A histidine flanked by nonpolar side chains marked the helical site on this target, a DUF2605 domain-containing protein from Synechococcales. The binder was an antibody Fv. Every structure and outcome described here was computed, and none came from an experiment.

Target sequence: MNQEADALLESLLDSLLNDFNHWFKRGQELLKACPDSVMPRVEREAMGVRIDEGLKAIIATRALVNATPAAMAISMEAMTPWHQLVIEVWGLAARVSEANAKNSL

Starting design: VH: QVQLVQSGAEVKKPGSSVKVSCKASGGSFKLYAIHWVRQAPGQGLEWMGIIFPLFGNTYYNQRFKGRVTITADESTSTAYMELSSLRSEDTAVYYCARSFLLRIRSTYLDVWGQGTLVTVSS VL: DIVMTQTPLSLSVTPGQPASISCRSSQSLVDSDGDNLLHWYLQKPGQSPQLLIYEASNRFSGVPDRFSGSGSGTDFTLKISRVEAEDVGVYYCMQSYGYPLTFGQGTKLEIK

Residues are numbered sequentially along each chain. Antibody residues are marked heavy or light, and unmarked ones belong to the target. At the start, heavy CDR-H2 covered the histidine, H83, and the surface from M76 to G91. Heavy CDR-H3 lay along a second stretch, from L12 to W23, while the light chain reached H22, R26 and W90.

## Variant 1: heavy 55 and light 33

The first variant combined F to W at heavy position 55 with D to E at light position 33. Heavy F55 had rested against M79, T80 and H83, whereas light D33 had no lasting contact with the target. The pair brought a predicted gain, and this variant became the current lead.

Heavy W55 kept those neighbours, reached L16 and F20, and hydrogen-bonded to the backbone of M76. Heavy R105 also gained a backbone hydrogen bond to D19, while light E33 stayed unengaged. The indole, larger than a phenyl ring and equipped with an NH donor, was the likelier cause, although the swaps were not tested singly.

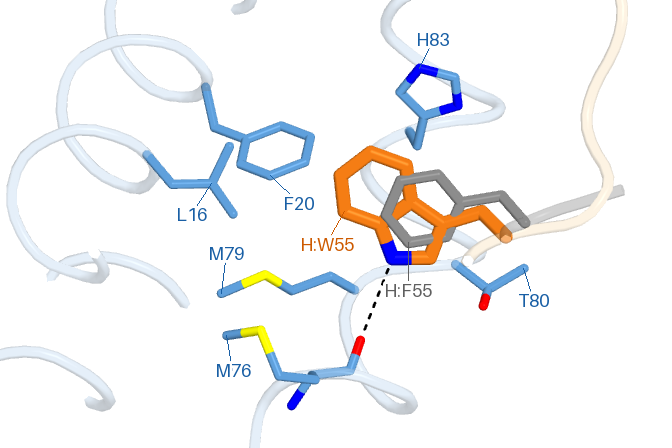
F to W at heavy position 55 among L16, F20, M76, M79, T80 and H83, with the old side chain gray, the new one orange and target residues blue. In every panel, a dashed line is a polar contact in that particular model; the description keeps to bonds found in a majority of the models.

## Variant 2: heavy 54

In the current lead, heavy L54 of CDR-H2 touched M1. Swapping L to I at position 54 left the prediction about level, and the leucine stayed. The isoleucine lay against M76 instead, apparently trading one nonpolar contact for another of similar worth.

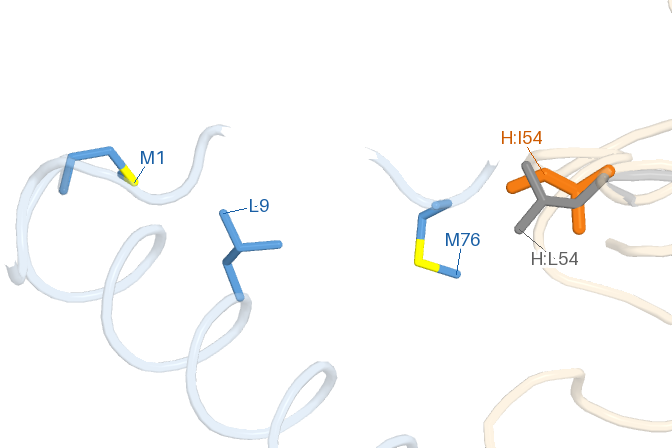
L to I at heavy position 54, with M1, L9 and M76.

## Variant 3: heavy 57 and 59

Two heavy-chain swaps came together, N to V at position 57 and Y to N at position 59. Heavy N57 had hydrogen-bonded to H83 and touched I87, and heavy Y59 had covered I87, W90 and G91. This variant scored far below the current lead and was dropped.

No reliable pose emerged, so its contacts could not be read. Valine has no side-chain hydrogen-bonding group and asparagine lacks the broad face of tyrosine, so either swap, or both, could have been responsible.

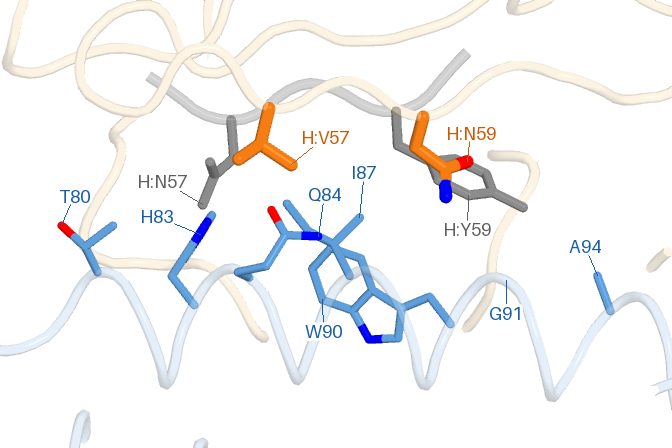
N to V at heavy position 57 and Y to N at heavy position 59, beside H83, I87, W90 and G91.

## Variant 4: light 31

Light D31 in CDR-L1 sat against H22. The swap of D to S at position 31 produced a predicted loss and was not kept. Serine only grazed H22, which suggested that the longer reach of aspartate, and perhaps its charge, suited the imidazole ring.

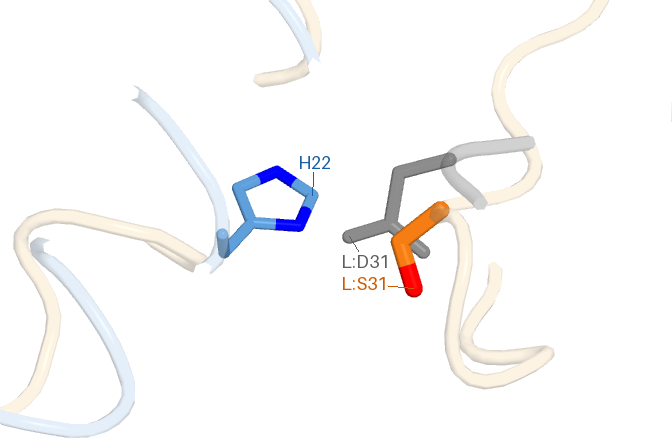
D to S at light position 31, next to H22.

## Variant 5: heavy 57 and light 33

Here N to L at heavy position 57 accompanied E to L at light position 33. The asparagine had engaged H83 and I87, while the glutamate had no regular partner. A large predicted loss followed, and both swaps were discarded.

The antibody could not be placed on the target with confidence. Like variant 3, this one removed the group that hydrogen-bonded to H83, a plausible common cause, though each carried a second swap.

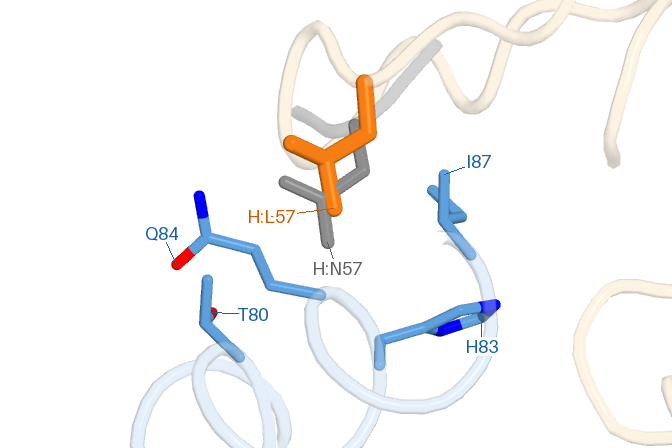
N to L at heavy position 57, with T80, H83, Q84 and I87.

## Variant 6: heavy 104 and light 32

This variant paired I to D at heavy position 104 with S to G at light position 32. Heavy I104 had nestled among L16, D19, F20 and W23, with backbone hydrogen bonds to D19 and W23. Light S32 had hydrogen-bonded to H22. The result scored far below the current lead, which stood.

The pose shifted, leaving heavy D104 in marginal contact with D19 and light G32 without a partner. Heavy L102 left L16, and heavy R105 lost its packing and backbone hydrogen bond with D19. A carboxylate probably fitted poorly among nonpolar residues and beside another acid, but the missing bond to H22 may also have counted.

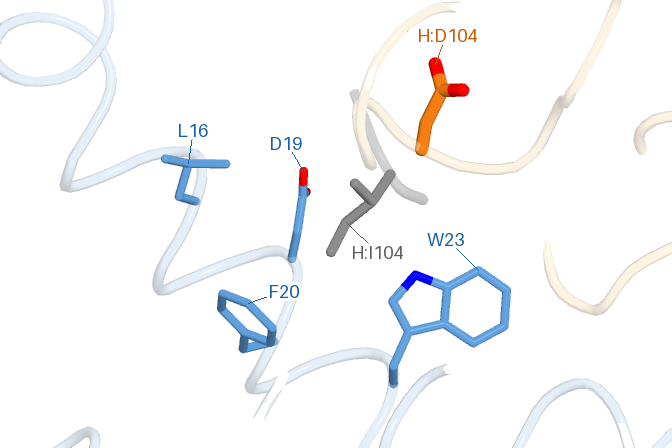
I to D at heavy position 104, among L16, D19, F20 and W23.

## Variant 7: heavy 57

A single swap, N to T at heavy position 57, replaced the asparagine that bonded to H83 and leaned on H83 and I87. The variant scored above the current lead and took its place.

Threonine preserved the hydrogen bond and met Q84 and I87, while light Y99 picked up a contact with W23. A hydroxyl for the histidine and a methyl for the adjacent surface probably suited this partly polar spot. Valine, similar in shape, had offered no such hydroxyl.

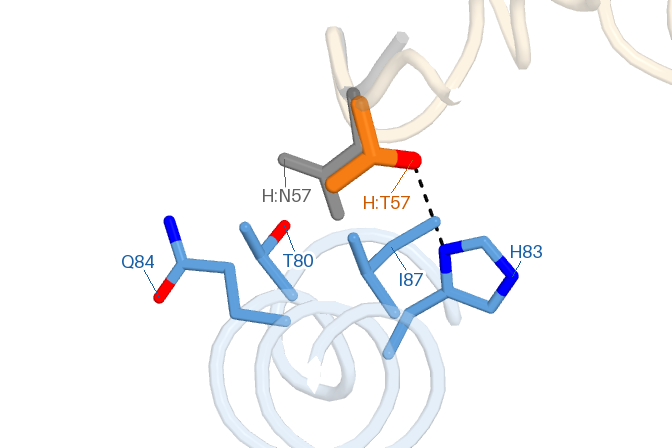
N to T at heavy position 57, with T80, H83, Q84 and I87.

## Variant 8: heavy 52

The ring of heavy F52 contacted H83 and W90. With F to Y at position 52, the prediction was essentially unchanged, and phenylalanine was retained. Tyrosine met the same residues, and its hydroxyl seemed to add nothing useful.

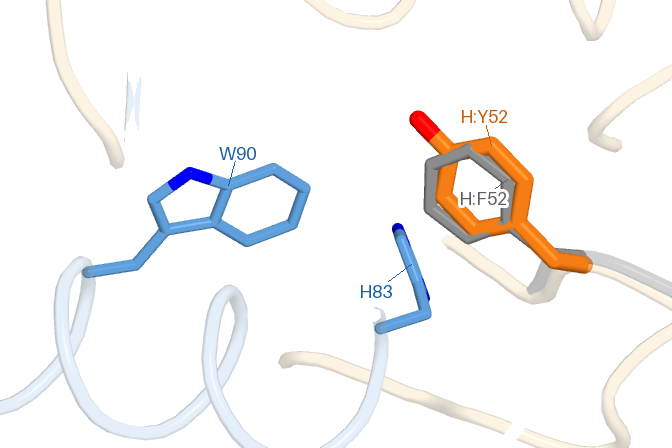
F to Y at heavy position 52, beside H83 and W90.

## Variant 9: heavy 50 and 102

The heavy chain received I to Q at position 50 and L to V at position 102. Heavy I50 had made no consistent target contact, and heavy L102 had lain on L12 and L16. Together the swaps gave a predicted loss, so neither went forward.

Heavy Q50 now touched W90, heavy V102 still reached both leucines, and light D31 gained contact with H22. However, heavy F52 lost W90 and heavy I104 lost L16. The polar glutamine may have disturbed the packing around W90, or the shorter valine may have altered how CDR-H3 sat. The two effects could not be separated.

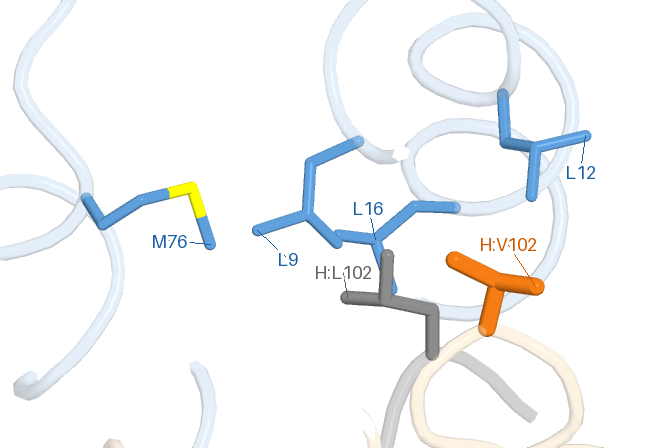
L to V at heavy position 102, with L9, L12, L16 and M76.

## Variant 10: heavy 52

The swap of F to L at heavy position 52 put an aliphatic side chain in place of the ring touching H83 and W90. The predicted loss was large, and the current lead was unchanged.

Leucine held only H83. Heavy K30 lost a salt bridge to E77, heavy L54 parted from E77, and heavy I104 left L16. Meanwhile heavy L31 met L8 and L9, and heavy L102 met L9. This broad rearrangement may have cost more than the missing W90 contact itself.

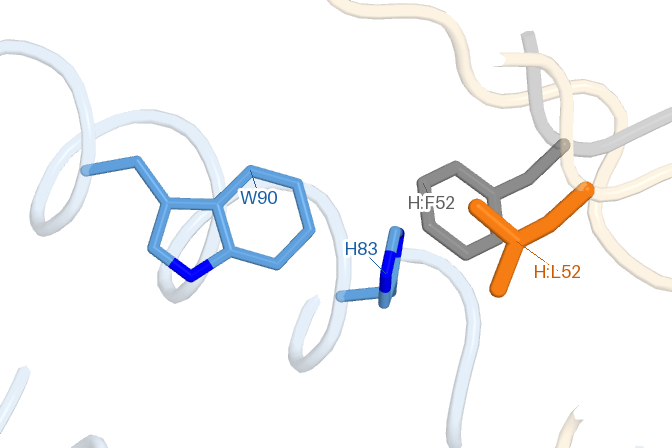
F to L at heavy position 52, beside H83 and W90.

## Variant 11: heavy 59

Heavy Y59 lay across I87, W90 and G91. After Y to W at position 59, the design scored below the current lead and was set aside. Tryptophan kept I87 and W90 but missed G91, and light Y99 lost W23. A helical glycine leaves a shallow hollow, which tyrosine probably fitted better than the bulkier indole did.

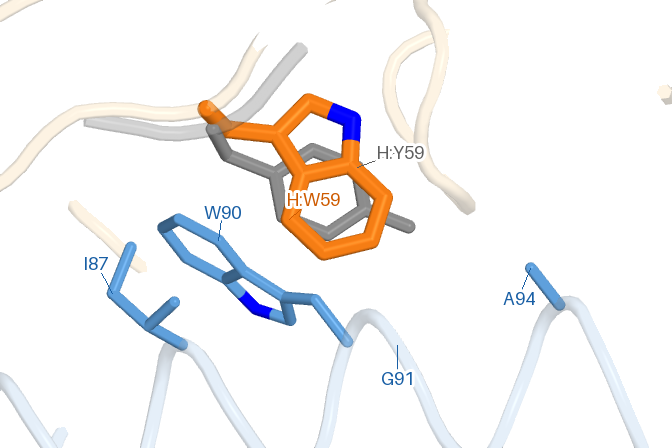
Y to W at heavy position 59, with I87, W90, G91 and A94.

## Variant 12: heavy 102

In CDR-H3, L to S at heavy position 102 replaced the side chain resting on L12 and L16. The outcome was a predicted gain, making this the current lead.

Heavy S102 formed a backbone hydrogen bond to S15. The target's leucines stayed covered, L12 by heavy L31 and L16 by heavy L101, although heavy I104 left L16. Light D31 also gained contact with H22. The loop seemed to have settled into a position that added a polar bond while other residues took over the packing.

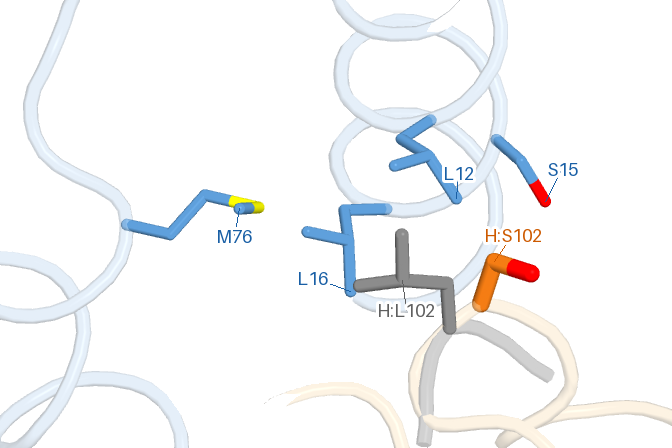
L to S at heavy position 102, with L12, S15, L16 and M76.

## Variant 13: heavy 52

Next came F to T at heavy position 52, where the phenylalanine still touched H83 and W90. The variant scored about even with the current lead and was not adopted.

Threonine contacted only H83, and heavy I104 regained L16. An aromatic ring thus appeared dispensable in this design. Leucine had also lost W90, though in an earlier lead, and the contacts did not clearly explain why it fared so much worse.

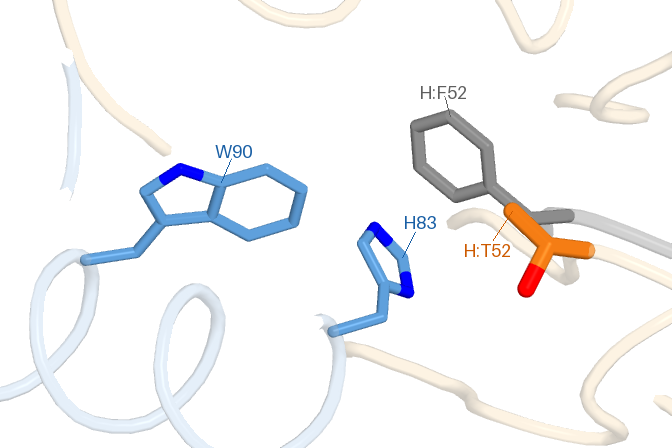
F to T at heavy position 52, beside H83 and W90.

## Variant 14: heavy 102

Heavy S102 met the target through its backbone hydrogen bond to S15. Swapping S to Y at position 102 made no appreciable predicted difference, and serine remained.

Tyrosine kept that bond and covered L12 itself, while heavy L31 lost L12 and heavy L101 lost L16. Small size was therefore unlikely to be the whole advantage of serine. The bond to S15, seen with serine and tyrosine but not with leucine or valine, fitted the results better.

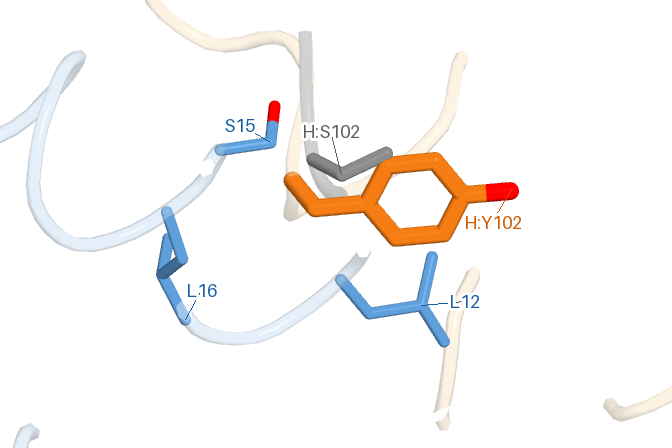
S to Y at heavy position 102, with L12, S15 and L16.

## Variant 15: heavy 52 and light 33

This variant joined F to Y at heavy position 52 with E to D at light position 33. Heavy F52 had contacted H83 and W90, and light E33 had no stable partner. The prediction held steady, and neither swap was carried on.

Heavy Y52 touched only H83, and light D33 remained unengaged. Since tyrosine alone had also been neutral, the choice of acid probably mattered little, which pointed again to heavy W55 as the source of the first predicted gain.

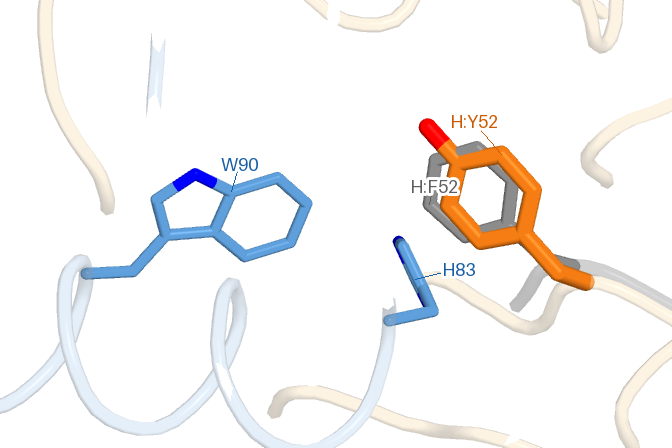
F to Y at heavy position 52, shown with H83 and W90.

## Variant 16: heavy 54

By now heavy L54 lay against M76 and E77. With L to M at position 54, the variant scored on a par with the current lead, so leucine was kept. Methionine made the same contacts, consistent with a position that accepted several nonpolar side chains of similar size.

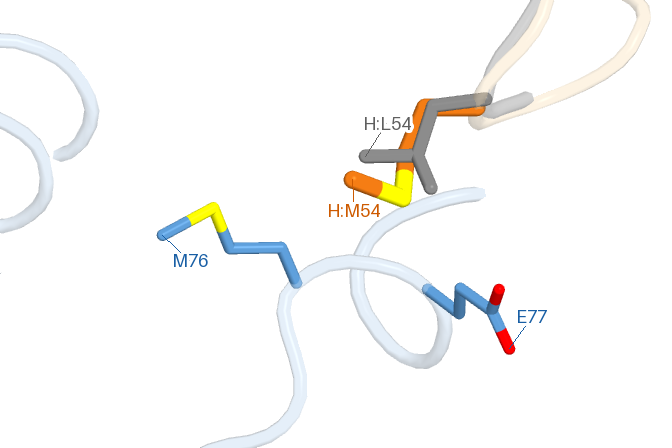
L to M at heavy position 54, with M76 and E77.

## The resulting design

Variant 12 was the best overall and scored far above the start. Its heavy chain carried F to W at position 55, N to T at position 57 and L to S at position 102, and its light chain carried D to E at position 33. Its interface was predicted with confidence.

Final design: VH: QVQLVQSGAEVKKPGSSVKVSCKASGGSFKLYAIHWVRQAPGQGLEWMGIIFPLWGTTYYNQRFKGRVTITADESTSTAYMELSSLRSEDTAVYYCARSFLSRIRSTYLDVWGQGTLVTVSS VL: DIVMTQTPLSLSVTPGQPASISCRSSQSLVDSEGDNLLHWYLQKPGQSPQLLIYEASNRFSGVPDRFSGSGSGTDFTLKISRVEAEDVGVYYCMQSYGYPLTFGQGTKLEIK

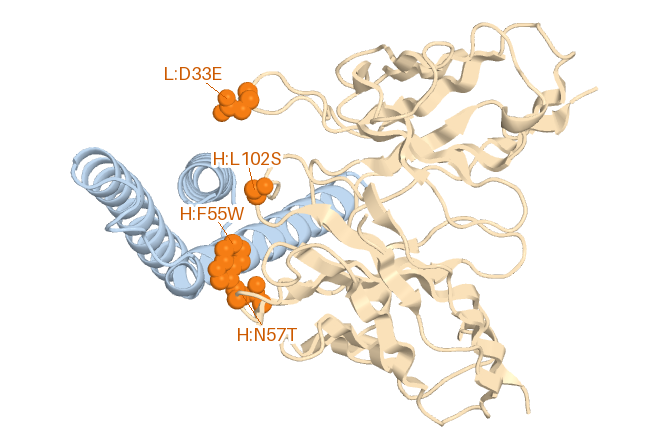
The whole final complex, with the target pale blue, the binder pale orange and the side chains that differ from the start as orange spheres.

Around H83, the predictions favored tryptophan at heavy 55, spanning both helical stretches and bonding to the M76 backbone, and a compact hydrogen-bonding residue, best of all threonine, at heavy 57. Tyrosine was preferred at heavy 59, over I87, W90 and G91. Along the other stretch, the better designs had serine or tyrosine at heavy 102 with a backbone bond to S15, nonpolar heavy I104 against F20, and heavy R105 in a salt bridge with D19, though that arginine was never varied. Light D31 and light S32 supplied polar partners for H22.

Heavy 54 and light 33 tolerated conservative swaps, and heavy 52 accepted phenylalanine, tyrosine or threonine. The predictions went against leucine at heavy 52, tryptophan at heavy 59 and serine at light 31. On the less certain evidence of paired swaps, they also argued against a purely nonpolar side chain at heavy 57, an acid at heavy 104, and glutamine at heavy 50 combined with valine at heavy 102.